The target is a DUF38 domain-containing protein from Caenorhabditis briggsae.

Target sequence: MNILHFTNLEIQVKTLSSEEVAYLKTYLLNSSKFQKFELSFRESTIDEYLYMLIGEPHRNFSDVKKVWYFRIANTDDYMHIVLNTPEHTRNAKLKSITFKRVAKEDTPFLINRDRVN

Starting minibinder: MVTDEDIDKAIEEFGDYDVESEFEGGDLIVRASYENDTGILIILSIEISSEDLKSKEIFEKIMDGFRKLFLRLVEVLKSKPNNFLAVVPDFFSN

The two are predicted to dock like this:
């Protein structure tokens, strides 16, 4: 019985780096059945090197929340990446990154990844 | 039709792993977790609808599949701890 539609997988790691984020982005973009992947982490070594690896965020809401969109080849879908790295001093939130497949109509209509900052 | 005894038996099949269940609005939520010695934590949950809970056969098949998926994830983490993040997306792509 295929139960993947009914399951939710969360992975927690101690640290996450810019290289690991870039690897996951590339891997998931080449996955035909990718829908959603959630990762949480306690400490981050993510830095501006990430922008060299995957480009500037499409939306930079703050120092702690950044968003990218990447078109999934041969589809009308996009990968939506949300990076949340809140400061520990506010309410001890875990840092997270979520990769999600979204339809074109659920993305900002003026955005494509070539013009996202 | 699925009883508390049926649920307890299904959870016992996980052995010593940390598995718990609770009802949420008639649906059964089952959560299995495992943390290795380097702090990588797997949390796998499944929501079994009230409709599926009317059949012991359907419930048992769902729990068997959920258990097998969980144990496969744990086995991969135990065998490839340094590569776990690299391979975990394979479970969601083919």
């Amino acid at each position: 019985m295929n139960i993947l539609h009914f399951t939710n997988l969360e992975i927690q790691v101690k640290t996450l780096s810019s290289e690991e984020v870039a690897y996951l982005k590339t891997y998931l973009l080449n996955s035909s059945k990718f829908q959603k992947f959630e990762l949480s982490f306690r400490e981050s070594t993510i830095d501006e090197y990430l922008y060299m690896l995957i480009g500037e965020p499409h939306r930079n809401f703050s120092d702690v929340k950044k968003v990218w969109y990447f078109r999934i080849a041969n589809t009308d879908d996009y990968m939506h990446i949300v990076l949340n790295t809140p400061e520990h001093t506010r309410n001890a939130k875990l840092k997270s990154i979520t990769f999600k497949r979204v339809a074109k109509e659920d993305t900002p209509f003026l955005i494509n990844r070539d013009r996202v900052n | 039709m699925v009883t508390d005894e049926d649920i307890d038996k299904a959870i016992e099949e996980f052995g010593d792993y940390d598995v718990e269940s609770e009802f949420e609005g008639g649906d059964l939520i089952v959560r299995a977790s495992y943390e290795n010695d380097t702090g990588i934590l797997i949390i796998l949950s499944i929501e079994i609808s009230s409709e599926d809970l009317k059949s012991k056969e359907i419930f048992e098949k769902i729990m068997d599949g959920f258990r097998k998926l969980f144990l496969r994830l744990v086995e991969v983490l135990k065998s490839k701890p340094n590569n776990f993040l690299a391979v975990v997306p394979d479970f969601f792509s083919n």

None of these binders was made or tested, so all structures and binding effects are predictions.

## Step 1: F92L

Binder Phe92, in helix 4, rests against target Leu9. What happens with the smaller leucine of F92L?

Prediction: Computed binding holds steady, so the starting design remains the current lead. Leu92 touches target Leu9 and Phe37, suggesting that a nonpolar side chain can serve here without a ring.

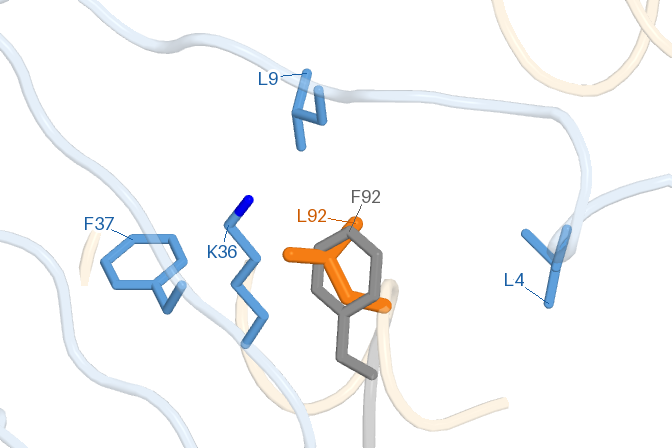
F92L beside target Leu9 and Phe37, with the old side chain gray, the new one orange and target residues blue. Here and below, any dashes link polar atoms that lie close in one sampled model; the text counts only contacts that most of the models share.

## Step 2: T38K

Binder Thr38 sits in a loop with no lasting target contact. Does T38K matter?

Prediction: Computed binding goes up sharply, and this becomes the current lead. Lys38 only grazes target Lys14. Elsewhere, binder Phe66 gains target Thr7 and binder Phe84 gains target Val13 and Leu16, while other helix 4 contacts disappear. The interface may settle differently, but the lysine's own contacts do not explain the gain.

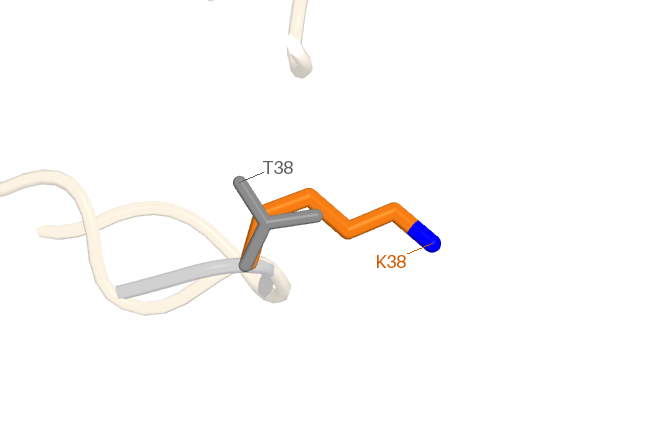
T38K, with no target residue near enough to draw.

## Step 3: I42V

Binder Ile42, in strand 3, lies against target Ile11. What does trimming it with I42V do?

Prediction: There is little predicted effect, and the change is not kept. Val42 only brushes target Leu9, Glu10 and Ile11, so close packing here seems dispensable.

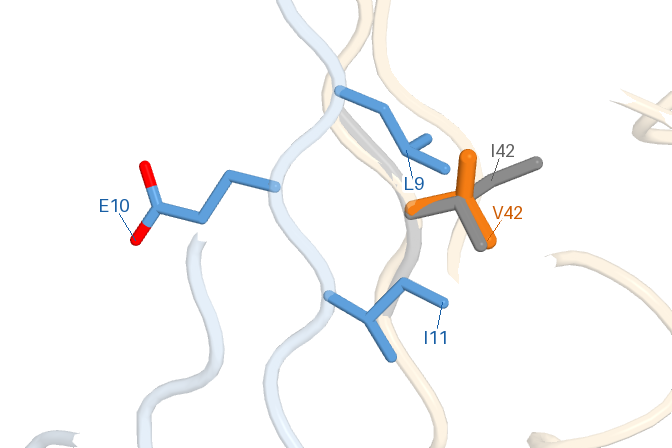
I42V near target Leu9, Glu10 and Ile11.

## Step 4: I42V, L44F, F66R, L73Y

Binder Ile42 touches target Ile11, Leu44 touches target Thr7 and Leu9, Phe66 meets target Thr7, and Leu73 grazes target Leu9. How do these changes fare together?

Prediction: They bring a large predicted loss and are dropped. Tyr73 settles against target Leu9, but Val42, Phe44 and Arg66 hardly reach the target. Since I42V alone is tolerated, lost packing at 44 or 66 is a plausible cause.

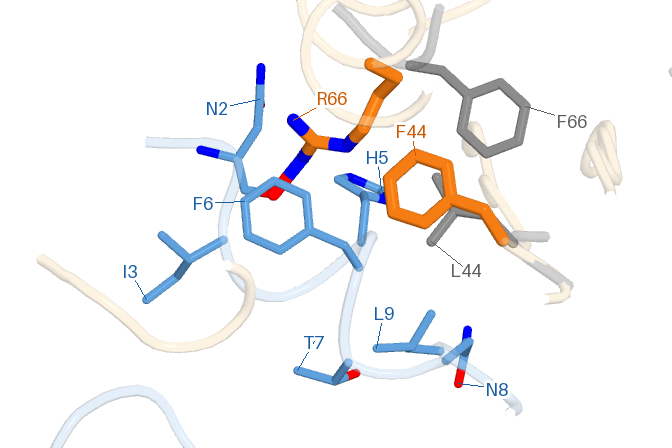
L44F and F66R near target His5, Thr7 and Leu9.

## Step 5: S45T

Binder Ser45 shares a backbone hydrogen bond with target Asn8. What follows when S45T adds a methyl group?

Prediction: Computed binding stays level, and the current lead keeps serine. Thr45 makes the same bond, which does not involve the side chain.

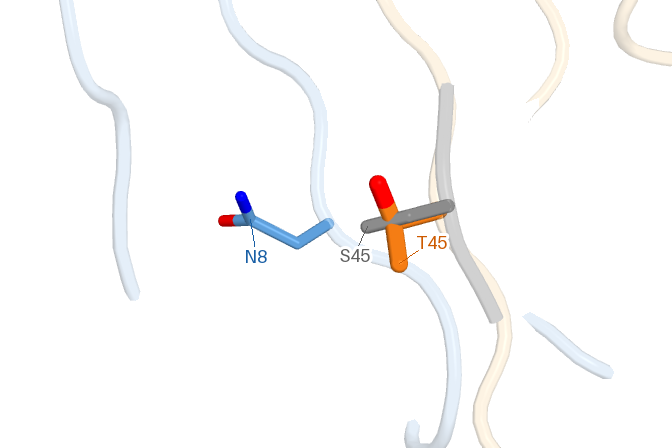
S45T beside target Asn8.

## Step 6: L41Y, S45Y, E47Y, S93Y

Binder Leu41, Ser45 and Glu47 pair backbone to backbone with target Gln12, Asn8 and Phe6, respectively, and the binder's Ser93 backbone bonds to target Lys33. What if all become tyrosine?

Prediction: Computed binding goes down steeply, and the current lead stands. Tyr41 and Tyr45 keep their bonds, while Tyr47 and Tyr93 lose theirs. The bulky rings may loosen one end of the strand pairing, though no single change can be blamed.

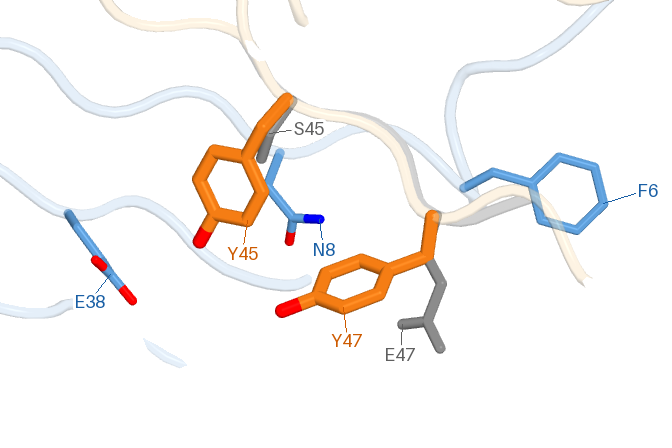
S45Y and E47Y near target Phe6, Asn8 and Glu38.

## Step 7: I40V

Binder Ile40 leans on target Val13. How does the shorter side chain of I40V compare?

Prediction: It gives neither a predicted gain nor a loss, and is set aside. Val40 still reaches target Val13, which may be enough, although binder Ile42 and Phe84 lose touch with target Ile11 and Leu16, respectively.

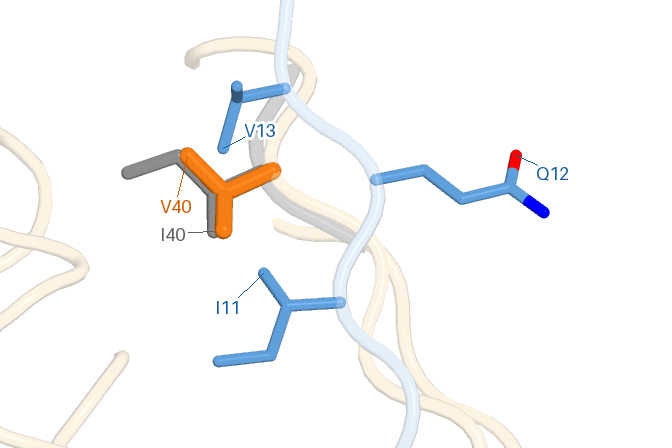
I40V near target Ile11, Gln12 and Val13.

## Step 8: E12K, K56L, N83D, F84W

Binder Glu12, Lys56 and Asn83 make no regular target contact, whereas Phe84 nestles among target Ile11, Val13, Leu16, Glu20 and Leu39. What comes of changing all four?

Prediction: Computed binding is much the same, and nothing carries forward. The first three positions stay out of contact. Trp84 adds target Leu24, while binder Ile40 loses target Val13. This mostly nonpolar pocket appears to have room for a larger ring.

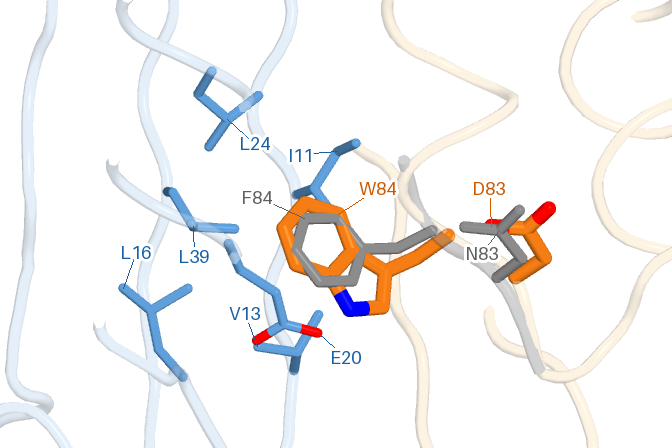
F84W and N83D, with target Ile11, Val13, Glu20 and Leu24.

## Step 9: L44F, I46Y, I62E, F84L

Binder Leu44 touches target Thr7 and Leu9, Ile46 touches target Ile3 and Phe6, Ile62 meets target Met1, and Phe84 fills its pocket. How does this set affect the interface?

Prediction: The predicted loss is large, so the set is discarded. Phe44, Tyr46 and Glu62 keep their partners, but Leu84 misses target Leu16 and Glu20, and other binder residues lose contacts too. An underfilled pocket, a crowded strand or a charge beside target Met1 could each contribute.

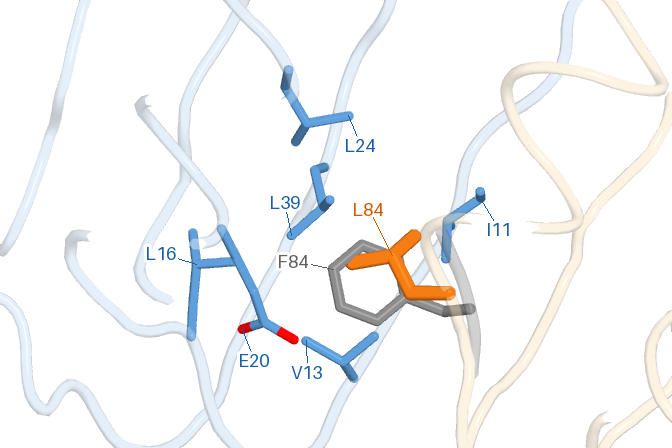
F84L among target Ile11, Val13, Leu16, Glu20 and Leu39.

## Step 10: N94L

The binder's terminal Asn94 bonds through its backbone to target Lys33. What does the nonpolar change N94L do?

Prediction: Computed binding hardly moves, and asparagine stays. Leu94 trades the bond for contact with target Leu4, perhaps an even exchange at a flexible chain end.

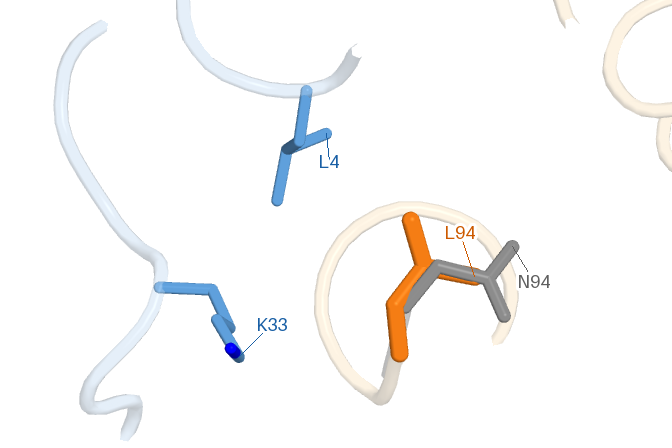
N94L with target Leu4 and Lys33.

## Step 11: I43L

Binder Ile43 lies against target Glu10 and pairs with its backbone. Does moving the side-chain branch with I43L make a difference?

Prediction: No real shift in computed binding appears, and the current lead is retained. Leu43 preserves both interactions, likely because it is so similar to isoleucine, and binder Phe92 picks up target Tyr27.

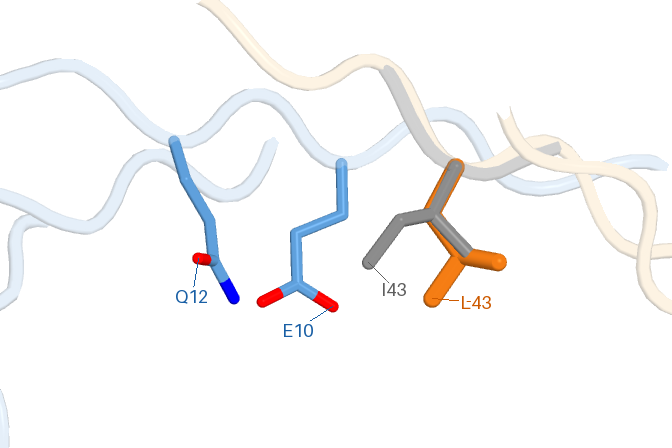
I43L beside target Glu10 and Gln12.

## Step 12: G39Q, I46F, V87W, N94D

Binder Gly39 skims target residues 12 to 14, Ile46 touches target Ile3 and Phe6, Val87 meets target Ile11, and Asn94 bonds to target Lys33. What do three larger side chains and an acid bring?

Prediction: Computed binding goes far down, and none is kept. Asp94 forms a salt bridge with target Lys33, but Phe46 swaps target Ile3 for Thr7, binder Phe66 loses that threonine, and binder Phe84 loses target Ile11 and Leu16. The new rings may displace their neighbours.

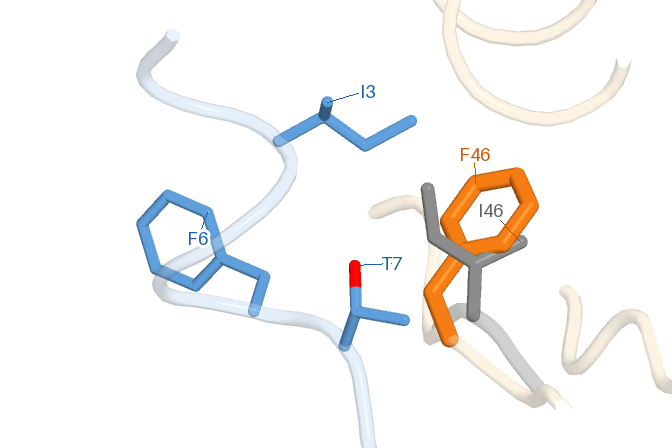
I46F near target Ile3, Phe6 and Thr7.

## Step 13: L41K, D52N, F84Y, P89K

Binder Leu41 pairs with target Gln12, Asp52 has no stable partner, Phe84 sits in the pocket by target Glu20, and Pro89 touches target Tyr27. Where do these changes take the design?

Prediction: A clear predicted gain makes this the current lead. Tyr84 keeps most pocket contacts and hydrogen-bonds to target Glu20. Lys89 lies against target Tyr23 and Tyr27, bonding to the first and, through its backbone, to the second. Lys41 preserves the pairing, and Asn52 grazes target His5. The new hydrogen bonds plausibly help, but no change is isolated.

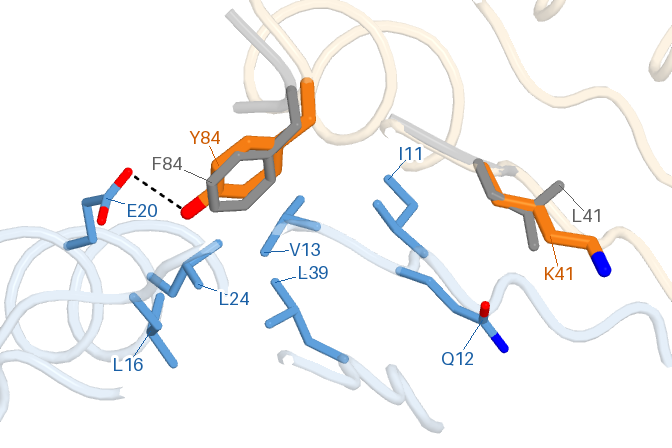
F84Y and L41K with target Ile11, Gln12, Val13 and Glu20.

## Step 14: I43M, E47K, I62V, L73R

Binder Ile43 and Glu47 pair with target Glu10 and Phe6, Ile62 now touches target His5, and Leu73 skims target Leu9. What is the combined effect of replacing them?

Prediction: Computed binding is about even, leaving the current lead in place. Met43 and Lys47 keep the backbone bonds, which may explain the tolerance. Val62 shifts to target Met1 and Ile3, and Arg73 finds no steady partner.

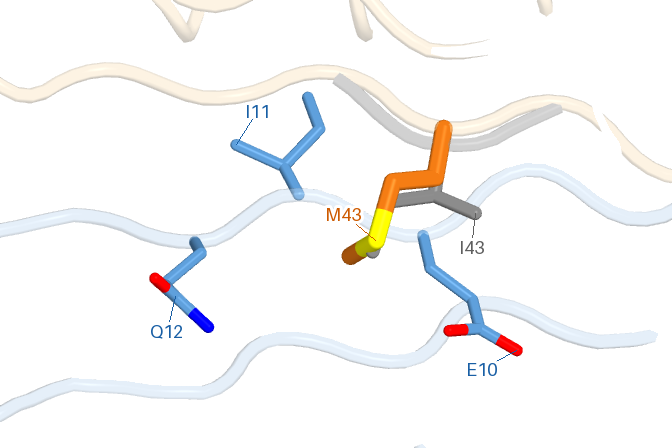
I43M near target Glu10, Ile11 and Gln12.

## Step 15: K41Q, N52L, L73N, S93R

Binder Lys41 pairs with target Gln12, while Asn52 brushes target His5, Leu73 target Leu9, and Ser93 target Tyr27 and Lys33. How does this combination compare?

Prediction: It roughly matches the current lead in computed binding and is not adopted. Gln41 keeps the pairing, Leu52 meets target Leu4 and His5, Asn73 is out of contact, and the Arg93 backbone bonds to target Lys33. Added contacts at the margins seem to count for little, or are offset.

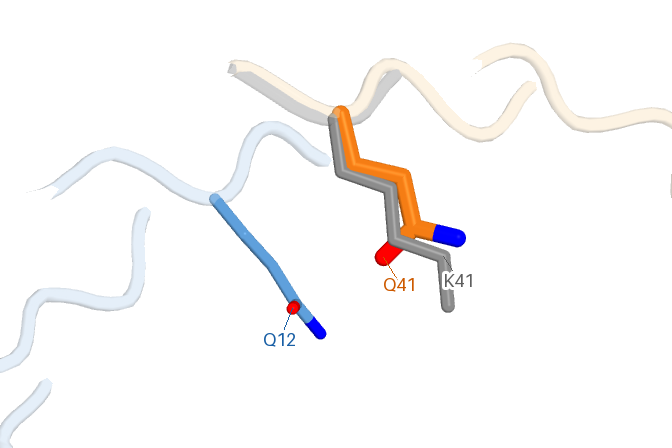
K41Q beside target Gln12.

## Step 16: I40V, L44K, E47K, L73I

Binder Ile40 touches target Val13, Leu44 touches target Thr7 and Leu9, Glu47 pairs with target Phe6, and Leu73 grazes target Leu9. What results from two lysines and two conservative changes?

Prediction: A large predicted loss follows, and the set is dropped. Lys44 hydrogen-bonds to target Thr7 but leaves target Leu9, and Lys47 loses its backbone bond. Because I40V, E47K and other residues at 73 are tolerated in earlier steps, a charge in the nonpolar site at 44 is the likeliest cause.

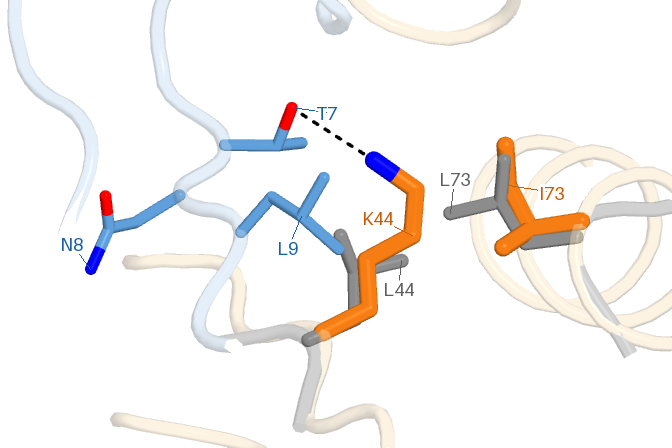
L44K and L73I near target Thr7, Asn8 and Leu9.

## What the predictions favor

The best design carries T38K, L41K, D52N, F84Y and P89K, and its computed binding is far above that of the start.

Final sequence: MVTDEDIDKAIEEFGDYDVESEFEGGDLIVRASYENDKGIKIILSIEISSENLKSKEIFEKIMDGFRKLFLRLVEVLKSKPNNYLAVVKDFFSN

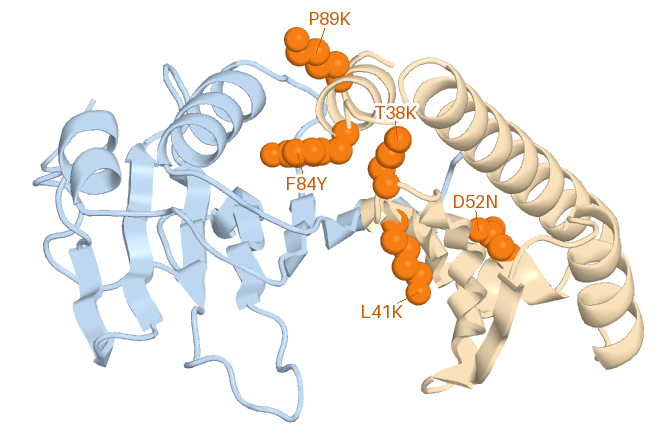
The final complex, with the target pale blue, the binder pale orange and changed side chains as orange spheres.

The predictions favor a binder strand whose positions 41, 43, 45 and 47 pair with the backbone of target Gln12, Glu10, Asn8 and Phe6. These side chains can vary somewhat, while binder positions 44 and 46 do best as leucine and isoleucine.

In binder helix 4, they favor an aromatic residue at 84 against target Ile11, Val13 and Leu39, and nonpolar residues at 88 and 92 near target Phe37. Binder Tyr84 and Lys89, favored as part of a group, add hydrogen bonds to target Glu20, Tyr23 and Tyr27. Lysine at binder position 38 gives a large predicted gain on its own, for unclear reasons.

Judging from combined changes only, the predictions disfavor rings or charge at binder position 44, rings at 46, a smaller side chain at 84, and a run of tyrosines along the pairing strand.